Reading the interface of a minibinder for a NifU protein

The target is a bacterial NIF system FeS cluster assembly NifU N-terminal domain-containing protein, or possibly one domain of it: MDLDPVTWFDEHFRNPRHAGSLPADDIDVGTGRVEDARSGDVTRLQVRIDKVSREILDARFKAYGCSFTIASASFITDLVIGRKMVSALAITLDEINEALSLPVTKRYCAELARDAMQLAVVDYETKQDAKAHVISEQNR

The starting design, an 83-residue minibinder, is: MSRYSYSGYFAFDPEEKKERAIQYFPELIEELGIDLEDEEDAEIVEEIRERLSAELKVADTAEEALETYFDNQFELLEAFRRR

Modelled complex:
């Protein structure tokens, strides 16, 4: 087993999962981007959600900041894949902070990751509502 | 309708993002424990640093600066993952 006492922080920082992007223009992709005003750190997170099951099929991130910003974004993308979007929205900061053993001064990195995920879900929902409106107008 | 999400209007000054990218890169080197006295490792780091600097100079928007940093950050992580 490769999981000798290396922390989840160390794993997610050095081997970030799901780094990259999804096609932002796809109707089933939501994008959330959050900046911490004090540090200037940015976390961008994208989710692809199935419109029927409401499951997160895929998640990708990009992080601009320190190792804790990277690890937090990597962790949350890994955590949310396969979940229903309502379950993903219920993820607590404590789950992230505890899993990554974040120092107090870096817990804002978990907030960035969770907030970016939540905004990505909101963006997805907004696209569904806007698309439904356009289709309805076209079908008159 | 395609949508782009923003965290805040004033958060996306391109020059601020370029400046912070320059600050974050050496911090990342330190966090990875890269020994710059190792000539081979220093050469890899310098190549990536030079590319980052050059690409930041031609980035016109905060988004371009962020994307430039993301790519070079990931390349550094990949280059030293084998350690």
């Amino acid at each position: 087993m490769d999981l000798d006492p290396v922390t989840w922080f160390d794993e997610h920082f050095r081997n970030p999962r799901h780094a990259g992007s999804l096609p932002a223009d796809d109707i089933d992709v939501g994008t959330g981007r959050v900046e911490d005003a004090r540090s200037g750190d940015v976390t961008r997170l994208q989710v692809r959600i199935d419109k029927v099951s409401r499951e997160i099929l895929d998640a990708r991130f990009k992080a601009y900041g320190c190792s804790f910003t990277i690890a937090s974004a990597s962790f949350i993308t890994d955590l949310v894949i396969g979940r229903k979007m309502v379950s993903a929205l219920a993820i607590t900061l404590d789950e992230i902070n505890e899993a990554l053993s974040l120092p107090v001064t870096k817990r804002y990195c978990a907030e960035l990751a969770r907030d970016a995920m939540q905004l990505a879900v909101v963006d997805y929902e907004t696209k569904q509502d806007a698309k439904a409106h356009v289709i309805s107008e076209q079908n008159r | 309708m395609s949508r782009y999400s923003y965290s805040g209007y004033f958060a996306f000054d391109p020059e601020e993002k370029k400046e912070r990218a320059i600050q974050y890169f050496p911090e990342l080197i330190e966090e990875l424990g890269i020994d710059l006295e190792d000539e081979e490792d220093a050469e890899i780091v310098e190549e990536i640093r030079e590319r980052l600097s050059a690409e930041l100079k031609v980035a016109d928007t905060a988004e371009e600066a962020l994307e430039t940093y993301f790519d070079n950050q990931f390349e550094l992580l990949e280059a030293f993952r084998r350690r």

The binder meets the target mainly through its first and third helices. Binder K17, R20, Y24, L66, Y69 and F70 gather around target Y64. Binder L28, E31 and L32 rest against target F13, while K17 and E67 form salt bridges to the target's strands.

Every structure here, and every gain, loss or neutral effect, is a computational estimate rather than a measurement. Each mutant is made from the current lead, initially the starting design, and an edit is kept only if it improves on that lead.

Say we engineer S7D into the binder's opening loop: gain, loss, or no real change in binding? No real change is predicted. Serine only grazes target R33, and so does aspartate. Opposite charges could attract here, but no salt bridge forms.

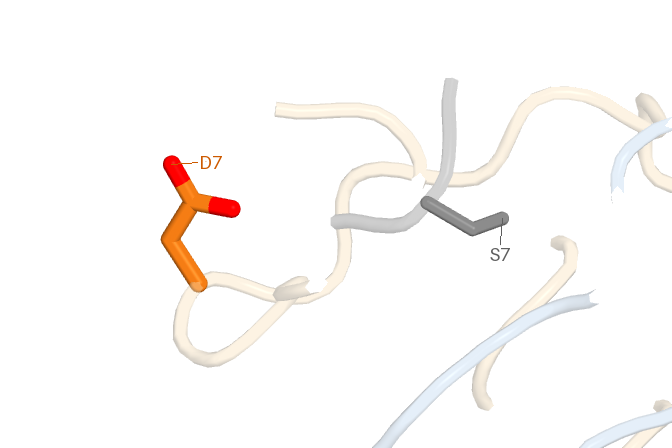
S7D, with the old binder laid onto the new pose, the old side chain gray and the new one orange; target residues, blue in these close-ups, are too distant to be drawn. Only one of the repeated predictions is pictured each time, with dashes for its possible hydrogen bonds; the discussion ignores those that don't recur across predictions.

In your opinion, does Y4K push the binder's affinity up or down? Neither direction, the prediction suggests. This loop tyrosine has no steady partner, and lysine merely brushes target R33 and V34. Binder F10 and A11 gain contacts while E31 and F70 lose some, changes that may offset each other.

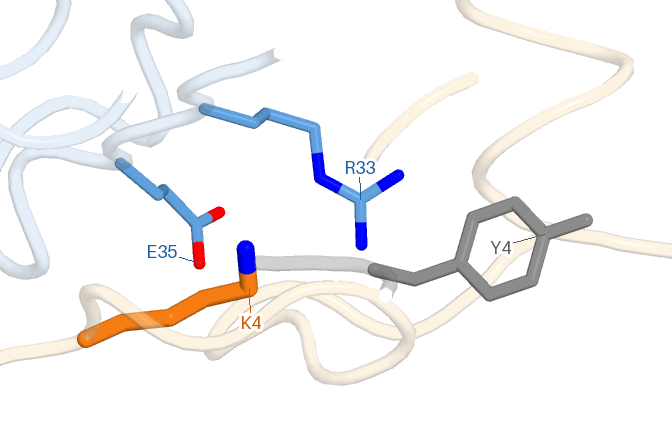
Y4K near target R33 and E35, with the old binder laid onto the new pose.

Does F12Y improve recognition of the target? No, predicted recognition worsens. Phenylalanine in the opening loop lies against target R33, whereas tyrosine finds no lasting contact, and the binder shifts. The only chemical difference is a hydroxyl, so this spot may not accommodate a longer, more polar ring.

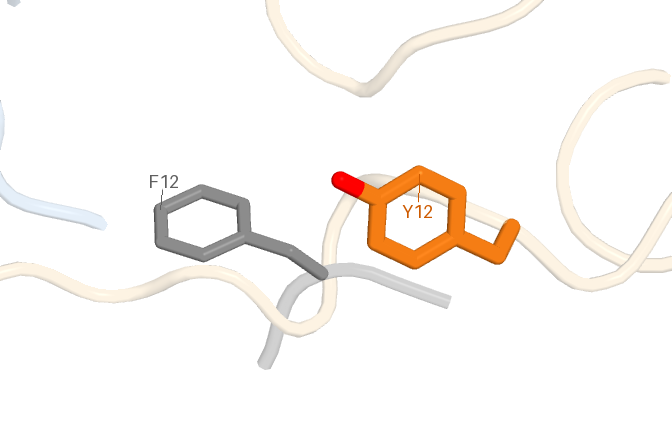
F12Y, with the old binder laid onto the new pose and no target residue near enough to draw.

Suppose we put Y69V into the third helix: does binding gain, lose or hold steady? It is predicted to lose. Valine still touches target Y64, as tyrosine does, but the pose moves and binder R20 and F70 both come off that ring. The large aromatic side chain may help seat the whole group around target Y64.

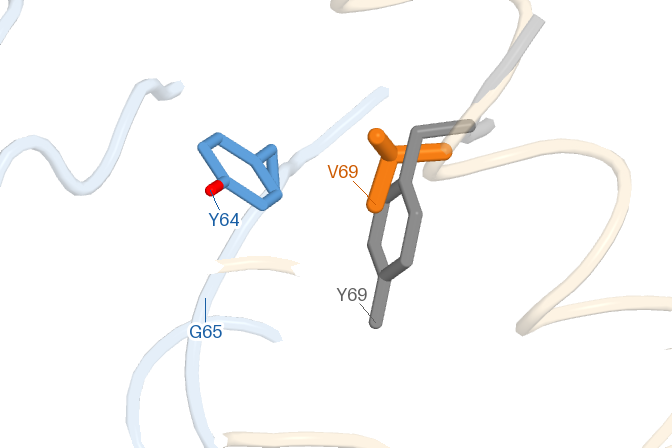
Y69V with target Y64 and G65.

Which way would you expect Q73N to move affinity? Far down, by the computed estimate. From the third helix, glutamine hydrogen-bonds to the backbone of target A63 and leans on target I70. Asparagine has the same amide on a chain one carbon shorter, so it may fall short of these partners. The mutant cannot be placed reliably on the target, leaving its contacts unknown.

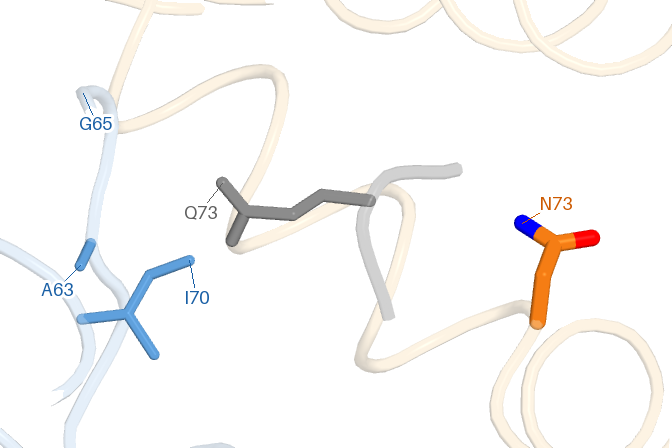
Q73N laid onto the earlier design's pose, with target A63, G65 and I70.

Does E67D help the binder recognize its target? No, predicted recognition is about the same. Glutamate on the third helix forms salt bridges with target R44 and K62, and the shorter aspartate keeps only the bridge to K62. An acid that reaches this lysine appears sufficient, perhaps helped by new packing between binder F12 and target V42.

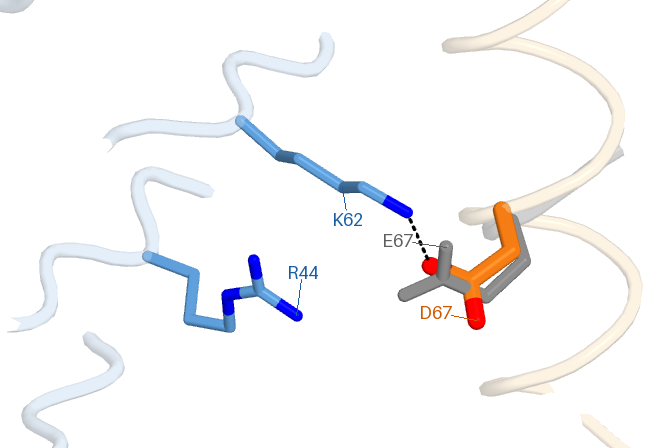
E67D with target R44 and K62.

If we build in L32A, is the result a gain, a loss or no real change? A predicted loss. On the first helix, both leucine and alanine touch target F13 and hydrogen-bond through their backbone to target R14, so the contacts alone do not explain it. Plausibly, a methyl group covers less of the phenylalanine ring than leucine does.

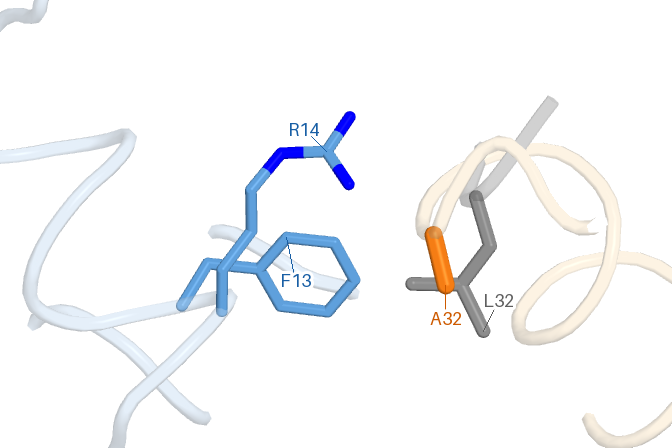
L32A with target F13 and R14.

What is your view of R81F: affinity up or down? Down, in the prediction. Arginine, in the loop at the binder's far end, lies along target N15, while phenylalanine settles against target R14 instead. A ring can stack on arginine, but the flexible, polar original seems better suited to this polar patch.

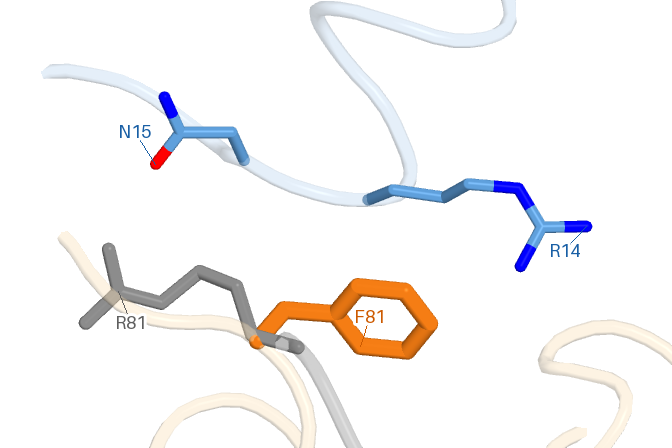
R81F with target R14 and N15.

Does D71E confer better recognition? No, modelled recognition is essentially unaffected. Aspartate on the third helix scarcely reaches target K62, and the longer glutamate makes a salt bridge with it. That lysine already pairs with binder E67, which may be why another acid adds little.

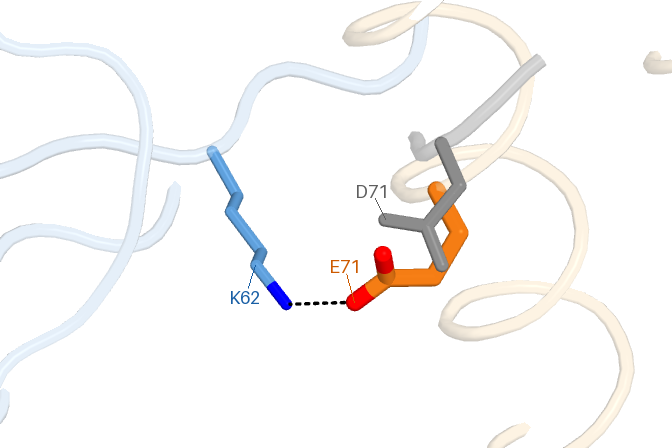
D71E with target K62.

Say the edit is Y24N: gain, loss or little difference? The computed result is a loss. Tyrosine on the first helix hydrogen-bonds to target D41 and the backbone of target S39, and packs against target Y64 and G65. Asparagine loses the bonds and only skims the latter pair. It probably lacks both the reach and the broad face that let tyrosine do these jobs together.

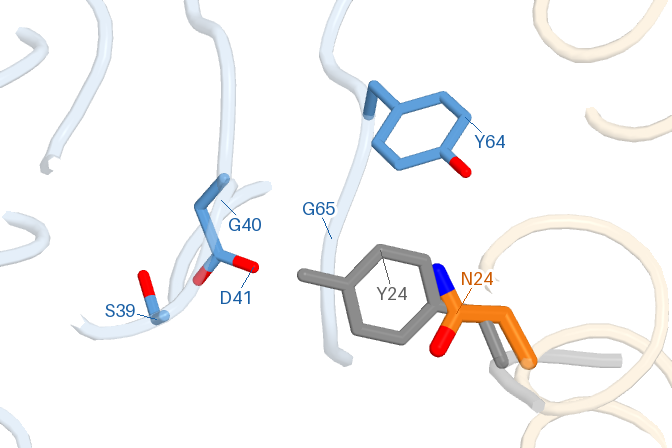
Y24N with target S39, G40, D41, Y64 and G65.

Would you say R81Y raises or lowers affinity? It lowers the predicted affinity. Like phenylalanine, tyrosine trades the arginine's contact with target N15 for one with target R14. Adding a hydroxyl apparently does not make a rigid ring a substitute for arginine in this loop.

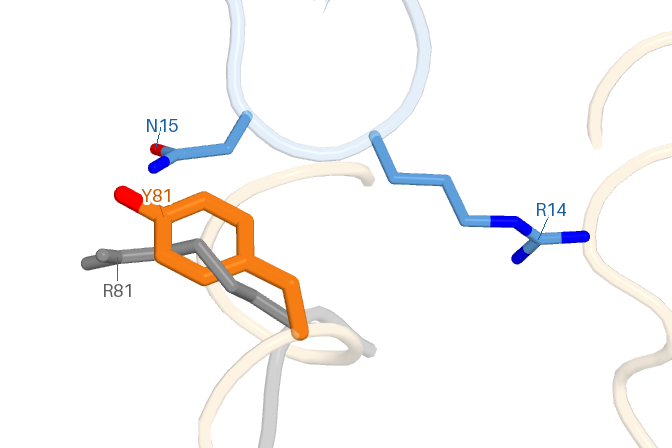
R81Y with target R14 and N15.

Is the target better recognized with F70D? No, predicted recognition is far worse. Phenylalanine on the third helix covers target K62, A63 and Y64, a stretch of strand. The mutant yields no trustworthy pose to inspect, but aspartate removes a broad nonpolar surface and would probably bury a charge that prefers water, even with a lysine nearby.

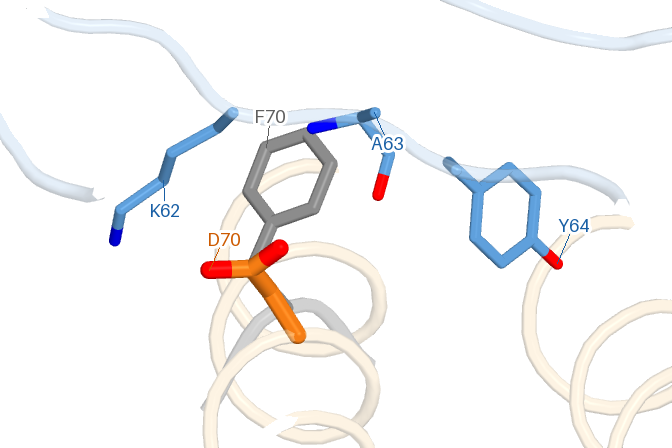
F70D laid onto the earlier design's pose, with target K62, A63 and Y64.

Imagine L77G in the binder: stronger binding, weaker, or much the same? Much weaker, by prediction. Leucine only lightly touches target F13, P16 and I70, and glycine just grazes target R14, so direct contacts hardly account for the size of the drop. Glycine may destabilize the third helix and leave a gap beside those nonpolar target residues.

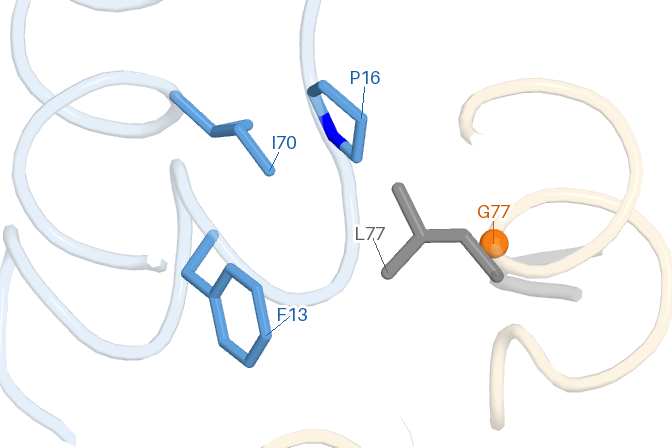
L77G with target F13, P16 and I70.

Where do you think A11S takes affinity, up or down? Up, according to the prediction, and this mutant becomes the current lead. Alanine in the opening loop barely meets target E35, whereas serine hydrogen-bonds to it through its own backbone. Binder Y9 also settles onto target E35 and A37, though binder K17 loses its bond to the backbone of target G40.

Serine may favor a loop shape that fits the target's strand. The backbone bond to E35 is unlikely to be the whole explanation, because alanine makes it too in several mutants that bring no improvement.

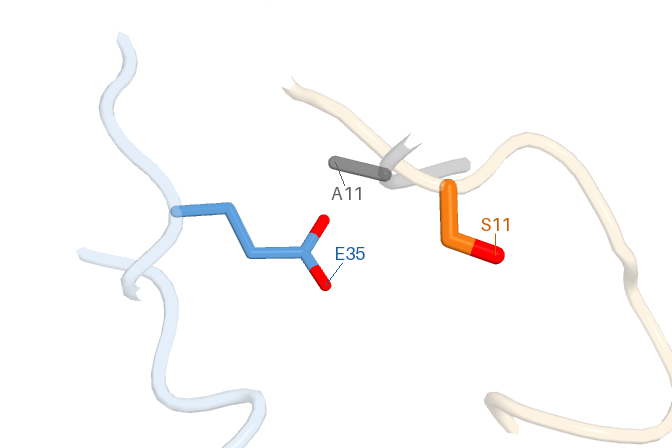
A11S with target E35.

Does R81L, added to the lead carrying A11S, improve recognition? No, computed recognition worsens greatly. In this lead, binder R81 both rests on target N15 and hydrogen-bonds to it. Leucine keeps the packing, but its side chain cannot make the bond. Together with the aromatic replacements, this suggests that arginine's reach, charge or hydrogen bonding matters more here than bulk.

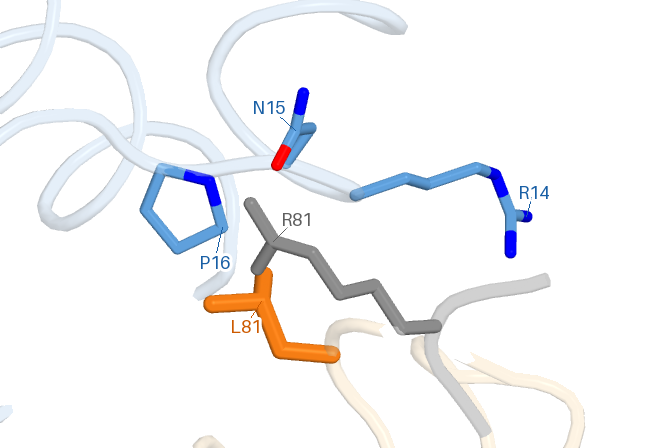
R81L with target R14, N15 and P16.

Say we engineer F10Y into the same lead: gain, loss or no real change? A predicted gain, so the edit is kept. Phenylalanine in the opening loop contacts target R33, E35 and V42, and tyrosine retains these and adds target V34. Binder S5 now hydrogen-bonds to target R33, including backbone to backbone, and binder Y4 meets target T126.

Some contacts go, among them the salt bridge from binder E63 to target R33. The new hydroxyl shows no hydrogen bond to the target, so the benefit may come from how the loop as a whole lies along the strand.

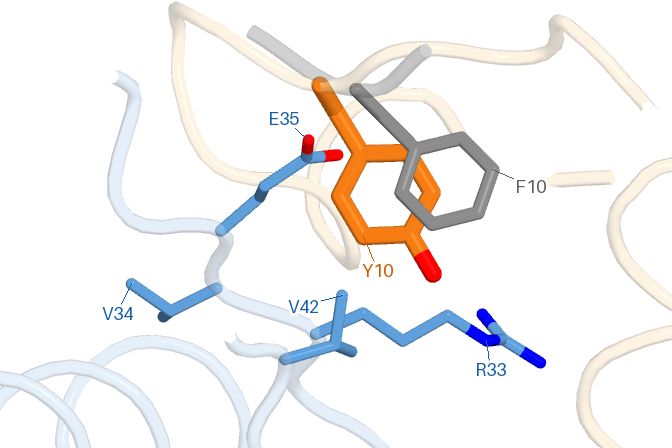
F10Y with target R33, V34, E35 and V42.

The best design overall carries A11S and F10Y and is predicted to be far better than the start: MSRYSYSGYYSFDPEEKKERAIQYFPELIEELGIDLEDEEDAEIVEEIRERLSAELKVADTAEEALETYFDNQFELLEAFRRR

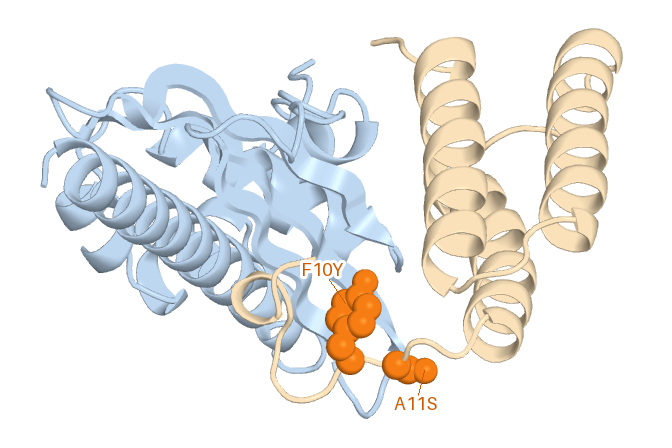
The whole final complex, with the target pale blue, the binder pale orange and the side chains changed by F10Y and A11S as orange spheres.

The predictions favor a binder that surrounds target Y64 with large aromatic side chains at binder positions 24, 69 and 70, with Y24 also reaching target S39 and D41. They favor glutamine at 73 to reach the backbone of target A63, leucines at 32 and 77 near target F13, and arginine at 81 beside target N15. In the binder's opening loop, they prefer Y10 and S11 along the target strand from R33 to E35, with phenylalanine retained at 12.

Either acid serves at binder positions 67 and 71, and the charged replacements at 4 and 7 are neutral in the starting design. The edits to avoid, on these predictions, are those that shrink the aromatics or leucines, shorten Q73, put an acid in place of F70, or exchange R81 for an aromatic or nonpolar side chain.